# Shaping an antibody against an acidic helix

The target is a surface-adhesin protein E-like domain-containing protein from Sphingomonas guangdongensis, or possibly one domain of it. The site is a helix rich in aspartate and glutamate, with alanines and leucines between the charges and a strand nearby.

Target sequence: MTRRFKFMTALAGLALAGCSAAAQDDVGDNVTYDLNVEDAEADELEAQADALEAMADAAETNPDPNAWVFVTISNDNSVYKIRERDRQRITGVGSFWTEANHLLNKTVQYRKTKTLNRIDCPNETITLVSFTNYKADGGVLDTDNIPTYQQSTAPIVPDSIADHFMQFVCKP

Starting antibody Fv: VH: QVQLQQSGPELEKPGASVKISCKASGYAFLLYRMNWVKQSHGKSLEWIGLILPLLGAASYNQKFRGKATLTVDKSSSTAYMDLLSLTSEDSAVYFCARRGPGGGGAHYWGSGTPVTVSS VL: DIELTQSPAIMSASPGEKVTMTCSASSSVSSIHWYQQKSGTSPKRWIYDTSNLASGVPGRFSGSGSGNSYSLTISSVEAEDDATYYCQQDRRSRRTFGSGTKVEIK

Here is the predicted structure of the unmutated complex.
Amino acid sequence: MTRRFKFMTALAGLALAGCSAAAQDDVGDNVTYDLNVEDAEADELEAQADALEAMADAAETNPDPNAWVFVTISNDNSVYKIRERDRQRITGVGSFWTEANHLLNKTVQYRKTKTLNRIDCPNETITLVSFTNYKADGGVLDTDNIPTYQQSTAPIVPDSIADHFMQFVCKP
Amino acid sequence: QVQLQQSGPELEKPGASVKISCKASGYAFLLYRMNWVKQSHGKSLEWIGLILPLLGAASYNQKFRGKATLTVDKSSSTAYMDLLSLTSEDSAVYFCARRGPGGGGAHYWGSGTPVTVSS
Amino acid sequence: DIELTQSPAIMSASPGEKVTMTCSASSSVSSIHWYQQKSGTSPKRWIYDTSNLASGVPGRFSGSGSGNSYSLTISSVEAEDDATYYCQQDRRSRRTFGSGTKVEIK
Repeated sequence: MTRRFKFMTALAGLALAGCSAAAQDDVGDNVTYDLNVEDAEADELEAQADALEAMADAAETNPDPNAWVFVTISNDNSVYKIRERDRQRITGVGSFWTEANHLLNKTVQYRKTKTLNRIDCPNETITLVSFTNYKADGGVLDTDNIPTYQQSTAPIVPDSIADHFMQFVCKP
Repeated sequence: QVQLQQSGPELEKPGASVKISCKASGYAFLLYRMNWVKQSHGKSLEWIGLILPLLGAASYNQKFRGKATLTVDKSSSTAYMDLLSLTSEDSAVYFCARRGPGGGGAHYWGSGTPVTVSS
Repeated sequence: DIELTQSPAIMSASPGEKVTMTCSASSSVSSIHWYQQKSGTSPKRWIYDTSNLASGVPGRFSGSGSGNSYSLTISSVEAEDDATYYCQQDRRSRRTFGSGTKVEIK
């Protein structure tokens, strides 16, 4: 239950909200360091963009249907990927695998998760079907194949991780 | 095939505001910075700022802070620029642009949105 | 901000001539990008990272330079090269463009 609840919260509820408060008040207390703070914030944003664009460039030049393609990143720094073959594949209800890389996520001990999701594109809902967590050496830490009666279907919240999954897999 | 489709020409009065759109297709919209560039009367180009759609976070040329606001609608793969408190100096063509493959510089450009500010 | 000064502002050339235009930076930069723009159209990336030709750019074009001084050369101009060429430095959040070199082909 706790692991399933955490995954459903991550899929349905993680907001990408968040640095607007930190960036919003550059004017507050900013005498000598104001220019340096603005430069540092801009440099950090562009460093993040450089990393994302490098990953995206690799996918654009060699679209392998079996390749894991970057989709989104969580607030706790897990990188979520979906296979290229699942790009805009689903028109109704369908299933797809996601892979999460947790290398930079300090809140969990496992390093990778593969998750089987079921999505209802027209009704904008998502269901966690199963997951497997992996250790750093690639060994299985744990697995949960959730029985149908225990599966929870949640609405897809705008700008959530699941919303990014929907934008990737659902055919317009 | 990467495409950037910009909204059409705008004619406004001084003091008004305008919202320009740039709808992206053919690439992973969330993963690439979207740049905005101003060109006055076929003169040189000025970089206004950029936005990283995944984060909704923008960085601005200091000259345009308070003048321009960059936003995105992730679900429609559309970037927006709001120009506030228009003056005749804001009359220009405004472009959205994305970095190209292989290296730096903006390779993909929208067709431009002319903005004319007149009394 | 890094100011980019392009020279000459306007030049005329006959088909077959070699032309060179320059882009001088007020402070050292790591690289320069060049754009071609024809009247009434959007800019096109022409040369990136100083010397790499963008896709579809003819081999008669080349870029070179380092530090404060960069150039774009057309080894043998053609009528289709009639355009304005802009240089750009791409320092994070401080991007600037040169004022342009207009090339007119007789």

All structures and outcomes here are a model's predictions, unverified by experiment. Antibody residues are marked HC (heavy chain) or LC (light chain) and numbered sequentially along each chain. Unmarked residues belong to the target.

Initially, arginines from both chains meet the acids, while HC leucines cover the nonpolar surface. Each step is compared with the working design, the best so far.

## Step 1: What does HC L31R/L55H do?

HC L31, in CDR-H1, packs against A56 and F70. HC L55, in CDR-H2, only grazes L45 and Q48.

Result: The pair is computed to be unfavorable. The arginine loses F70 and the histidine merely brushes Q48. The pose shifts, breaking the links from HC Y32 and HC R98 to E60. Even on an acidic target, this nonpolar spot may suit a charge poorly.

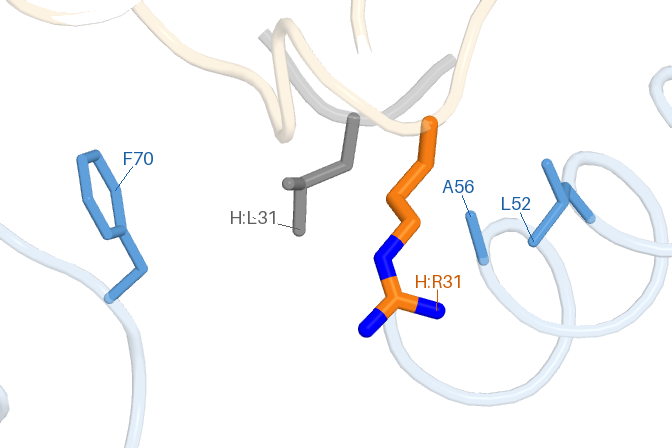
HC L31R beside target L52, A56 and F70, with the old side chain gray, the new one orange and the target blue. Each close-up shows one of several predicted models, with close polar atoms joined by dashes; some don't hold up in repeat predictions, and the text doesn't count them.

## Step 2: How does HC L55Y/A57I fare?

Both sit in CDR-H2, where HC L55 skims L45 and Q48 and HC A57 rests on L45.

Result: This change is computed to be favorable and enters the working design. The tyrosine reaches I73, N77, V79 and L104, while the isoleucine stays on L45. The pose shifts and the same two E60 links go. Covering a new, largely hydrophobic patch probably outweighs that loss.

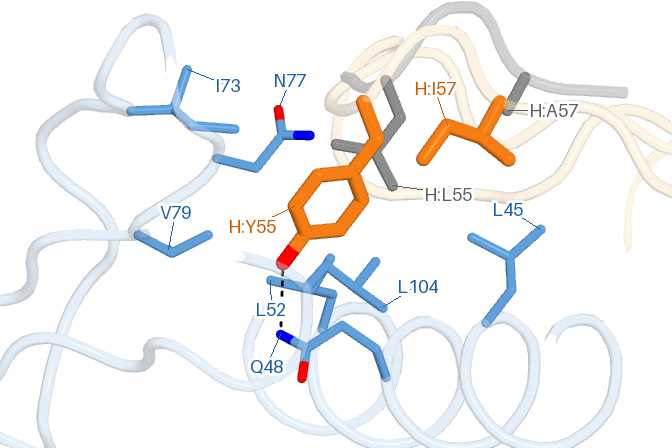
HC L55Y/A57I with target L45, Q48, L52, I73, N77, V79 and L104.

## Step 3: What about HC L31Y/S59Q?

HC L31 now lies against M55, A56 and F70. HC S59, in CDR-H2, barely reaches A42 and L45.

Result: Together they are computed to be unfavorable. The tyrosine loses M55, although the glutamine packs on A42 and E46 and HC K74 gains a hydrogen bond to the G28 backbone. The contacts leave the decline unexplained.

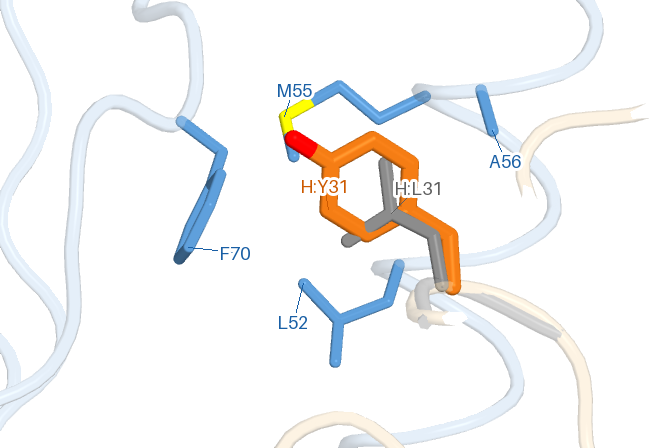
HC L31Y with target L52, M55, A56 and F70.

## Step 4: How does lysine compare in HC R33K?

HC R33, in CDR-H1, forms salt bridges with E46, D50 and E53, packs on A49 and hydrogen-bonds to E53 through its backbone.

Result: The swap is computed to be unfavorable. Lysine keeps most contacts but drops the E53 salt bridge, while HC L54 loses L52 and HC Y55 loses N77. Arginine's broad guanidinium group likely spans three acids better than a single amine can.

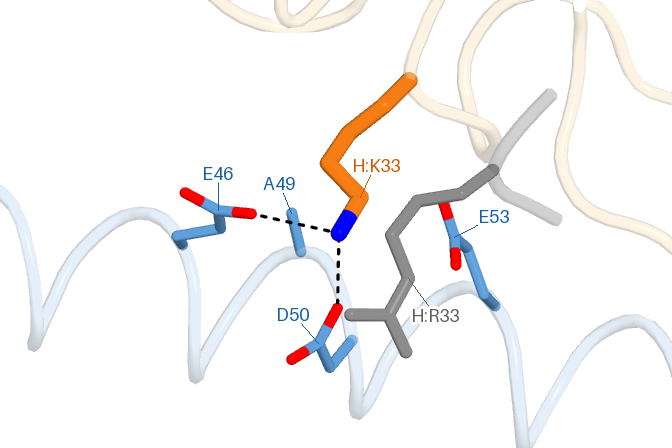
HC R33K with target E46, A49, D50 and E53.

## Step 5: What follows from HC Y55G with LC R95H?

HC Y55 covers the patch around I73. LC R95, in CDR-L3, makes a salt bridge with E46.

Result: The computed effect is unfavorable. Glycine makes no steady contact, histidine offers E46 only a hydrogen bond, and HC L54 leaves F70 as the pose shifts. Lost packing, lost charge or both could be responsible.

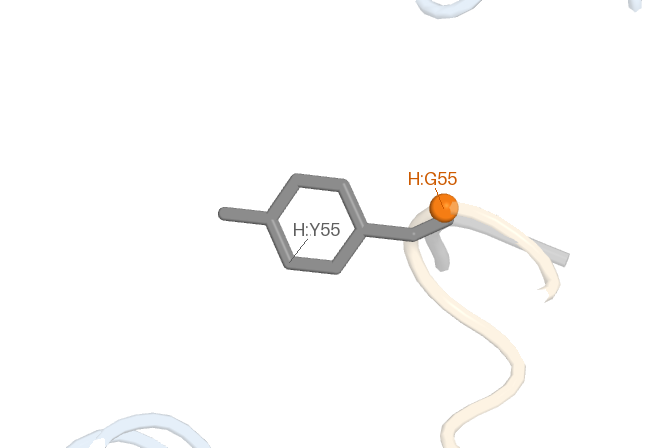
HC Y55G, with the old binder laid onto the new pose and no target residue close enough to draw.

## Step 6: Where does HC L31W/Y55T lead?

HC L31 touches M55, A56 and F70, and HC Y55 touches I73, N77, V79 and L104.

Result: This combination is computed to be unfavorable. In a shifted pose, tryptophan adds L52 and HC L30 gains F70, but threonine just grazes Q48. The vacated patch plausibly costs more than the new packing returns.

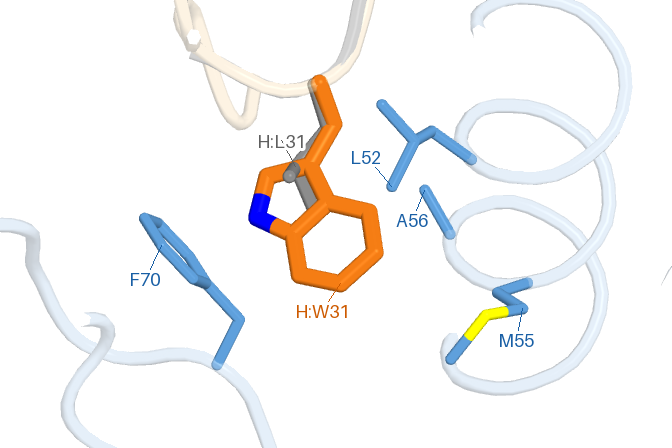
HC L31W with target L52, M55, A56 and F70, the old binder laid onto the new pose.

## Step 7: What does HC G102I/G104S do?

Neither of these CDR-H3 glycines has a steady contact with the target.

Result: The edits are computed to be favorable, and both carry forward. Isoleucine packs on A54, serine makes no lasting contact, and HC R99 moves its salt bridge from D57 to D50. Added packing or a less flexible loop could explain the gain.

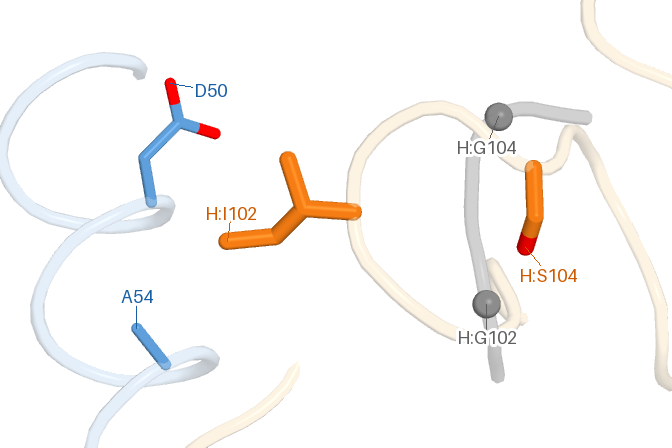
HC G102I/G104S with target D50 and A54, the old binder laid onto the new pose.

## Step 8: How does HC Y27F/Y32K fare?

In CDR-H1, HC Y27 brushes E60. HC Y32 packs on E53, A56 and D57 and hydrogen-bonds to D57's side chain and backbone.

Result: The outcome is computed to be unfavorable. Phenylalanine has no steady contact, while lysine keeps E53 and forms a salt bridge with D57. The pose shifts, HC I102 trades A54 for D50, and HC I57 meets Y33. An exposed salt bridge may gain little, since water competes for both charges.

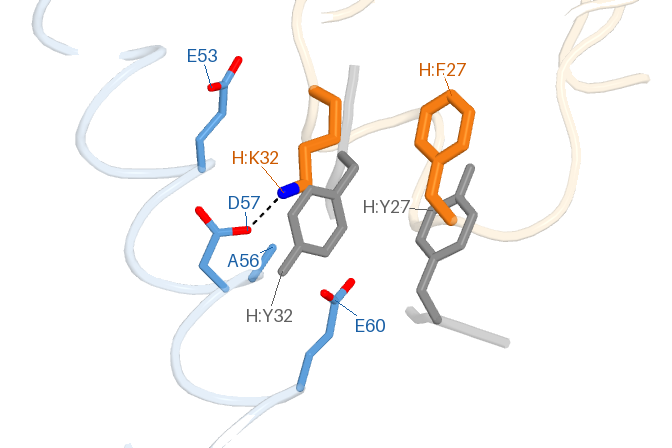
HC Y27F/Y32K with target E53, A56, D57 and E60.

## Step 9: And HC Y32R/I57W?

HC Y32 lies along E53, A56 and D57, while HC I57 rests on L45.

Result: These edits are computed to be unfavorable. Arginine bridges to D57 and E60, tryptophan covers E44 and L45, and the pose shifts. Again, added charge pairing brings no net gain, though the bulky tryptophan may be at fault.

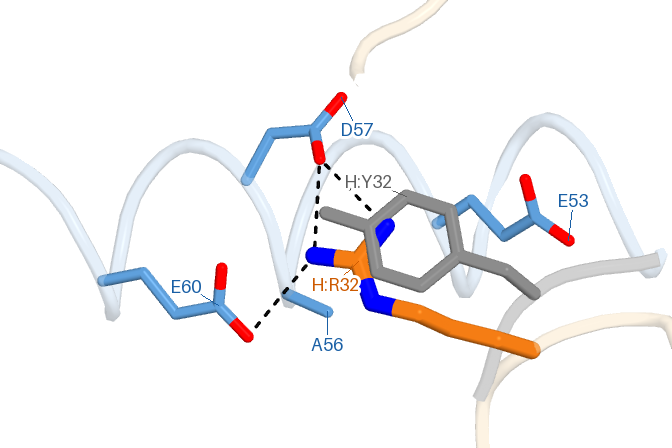
HC Y32R with target E53, A56, D57 and E60.

## Step 10: What happens with HC Y55L?

HC Y55 packs on I73, N77, V79 and L104, and now also packs against and hydrogen-bonds to Q48.

Result: Restoring leucine is computed to be strongly unfavorable. The pose shifts, leaving it against F7 and L11. HC L30 picks up F70 and I73, but HC L54 loses F70 and HC R99 loses its D50 salt bridge. This lone edit suggests that tyrosine drove the gain in step 2, probably through its reach and hydroxyl group.

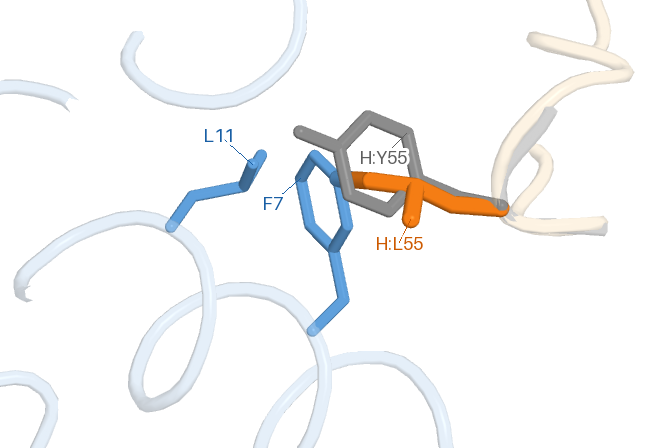
HC Y55L with target F7 and L11, the old binder laid onto the new pose.

## Step 11: What does HC Y32N change?

HC Y32 still touches E53 and A56 and hydrogen-bonds to D57.

Result: Asparagine is computed to be favorable and joins the working design. It touches only E53, but HC L50 now packs on E46 and HC I102 on D50. A smaller, neutral side chain may let neighboring loops settle against the helix.

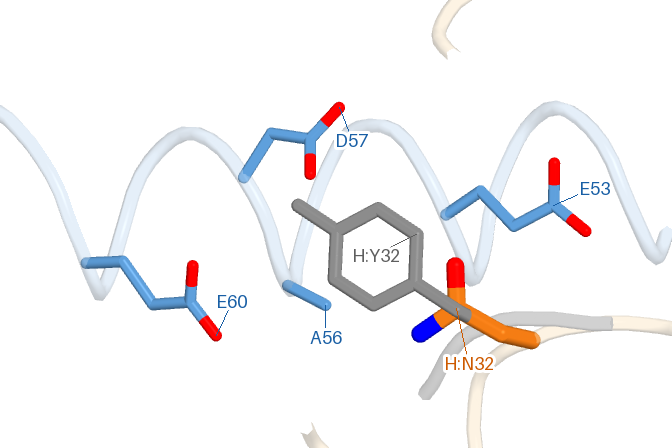
HC Y32N with target E53, A56, D57 and E60.

## Step 12: What comes of HC I102G?

HC I102, introduced in step 7, currently packs on D50.

Result: The reversal is computed to be neutral, so isoleucine stays. Glycine loses the contact, while HC R99 gains a hydrogen bond to the E53 backbone. The isoleucine appears dispensable here. HC G104S may have mattered in step 7, but it is never tested alone.

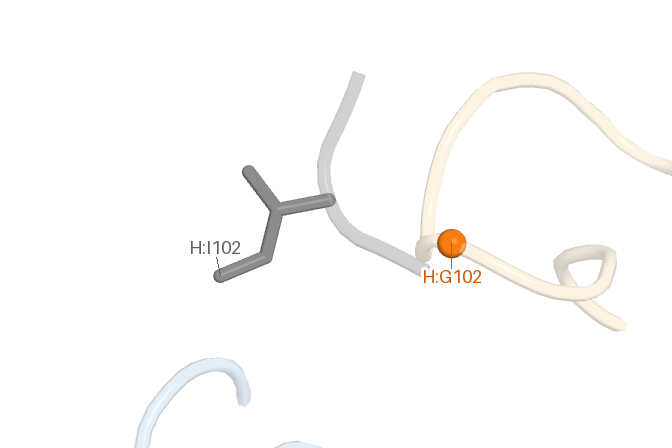
HC I102G, with the old binder laid onto the new pose and no target residue near enough to show.

## Step 13: How about HC A28P/G103E?

HC A28, in CDR-H1, skims A56 and E60. HC G103, in CDR-H3, has no steady contact.

Result: The computed effect is negligible, and neither edit is kept. Proline packs on E60, glutamate finds no partner, and HC I102 loses D50. These peripheral changes may simply offset each other.

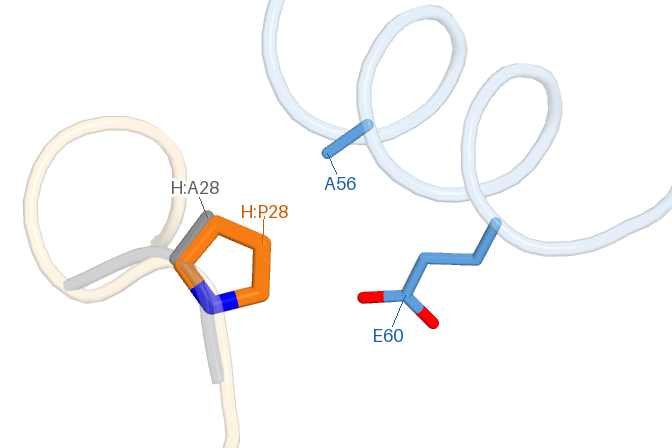
HC A28P with target A56 and E60.

## Step 14: What does HC Y55E with LC R95G do?

HC Y55 spans Q48 and the I73 patch, and LC R95 pairs with E46.

Result: This pair is computed to be strongly unfavorable. Glutamate hydrogen-bonds to Q48 and touches L45 but abandons the patch, while glycine loses E46. The pose shifts, adding backbone bonds to Y33 and E53 but pulling three HC leucines off E46, A49 and L52. Adding an acid and removing a base likely compounds the lost packing on this negative surface.

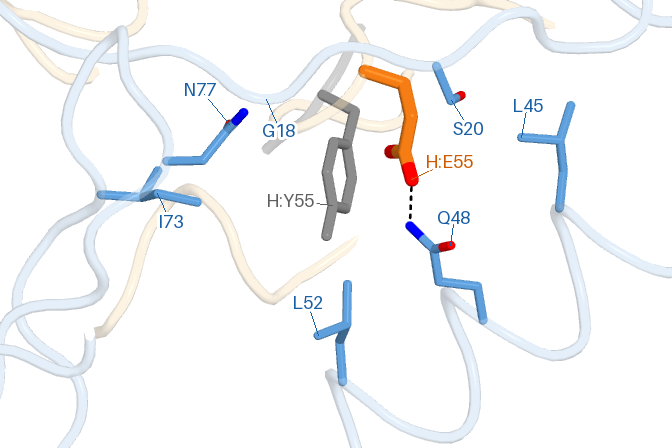
HC Y55E with target G18, S20, L45, Q48, L52, I73 and N77.

## Step 15: What about HC A28P with LC R91K?

HC A28 grazes A56 and E60. LC R91, in CDR-L3, has no steady target contact.

Result: The pair is computed to be neutral and is set aside. Proline grazes the same residues and lysine finds no partner, consistent with both positions being marginal.

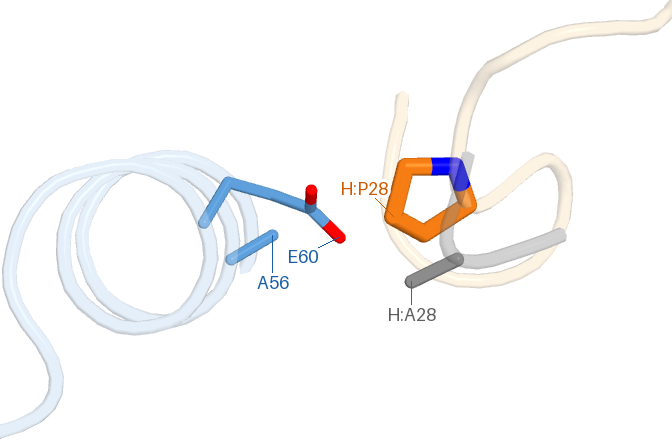
HC A28P next to target A56 and E60.

## Step 16: How does HC H107A with LC R91K fare?

Neither HC H107, in CDR-H3, nor LC R91 steadily touches the target.

Result: Little change is computed, and the working design stands. The replacements make no steady contacts either, which probably explains the indifference.

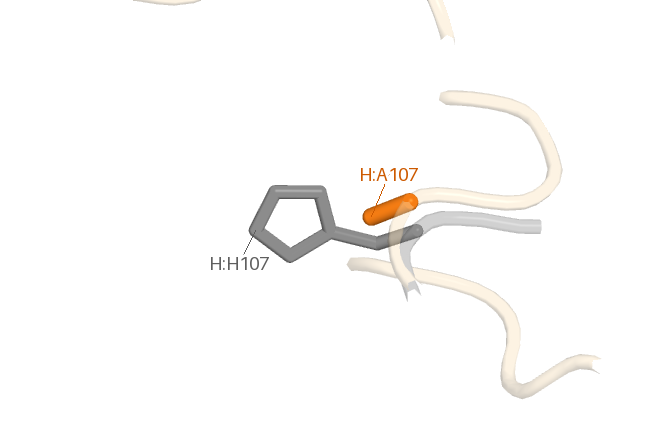
HC H107A, with no target residue close enough to draw.

## Step 17: What does HC Y55M/A58L do?

HC Y55 holds Q48 and the I73 patch, while HC A58, also in CDR-H2, barely reaches L45.

Result: The change is computed to be strongly unfavorable. The model cannot place the antibody confidently, so new contacts cannot be read. Losing the tyrosine is a plausible cause, though HC L58 may contribute.

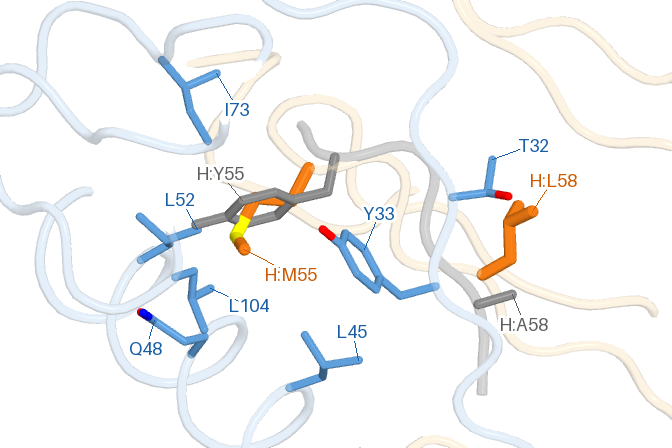
HC Y55M/A58L with target T32, Y33, L45, Q48, L52, I73 and L104.

## What this target wants

The best design is the one from step 11, carrying HC Y32N/L55Y/A57I/G102I/G104S. It is computed to be far more favorable than the start, with moderate confidence in its interface.

Final sequence: VH: QVQLQQSGPELEKPGASVKISCKASGYAFLLNRMNWVKQSHGKSLEWIGLILPLYGIASYNQKFRGKATLTVDKSSSTAYMDLLSLTSEDSAVYFCARRGPIGSGAHYWGSGTPVTVSS VL: DIELTQSPAIMSASPGEKVTMTCSASSSVSSIHWYQQKSGTSPKRWIYDTSNLASGVPGRFSGSGSGNSYSLTISSVEAEDDATYYCQQDRRSRRTFGSGTKVEIK

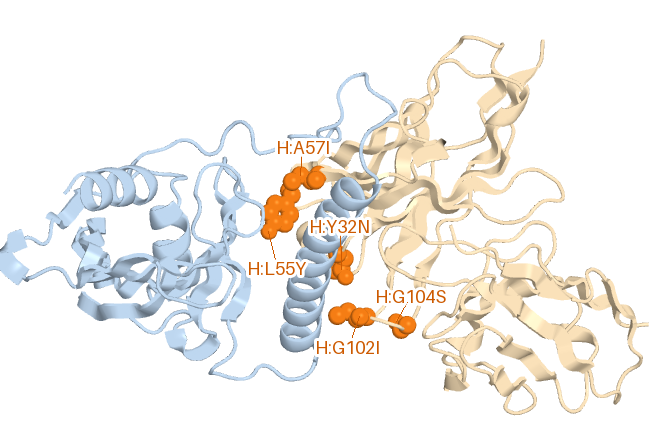
The final complex, with the target pale blue, the binder pale orange and side chains changed from the start as orange spheres.

The predictions favor tyrosine at HC 55, hydrogen-bonding to Q48 and covering I73, N77, V79 and L104. Every design that replaces it fares worse. Around it, HC L31, HC L52, HC L54 and HC I57 supply aliphatic packing against L45, A49, L52, A56 and F70.

For the acids, they favor arginine at HC 33, where it bridges E46, D50 and E53. The design also retains LC R92, LC R94 and LC R95, paired with D50, D39 and E46 respectively, though none is tested alone. At HC 32, small, neutral asparagine is preferred to tyrosine. HC 28, 102, 103 and 107 and LC 91 appear tolerant of the edits tried.

The predictions argue against replacing HC Y55 or swapping HC R33 for lysine. More tentatively, since these edits came in pairs, they discourage larger residues at HC 31, positive charge at HC 32 and removing LC R95.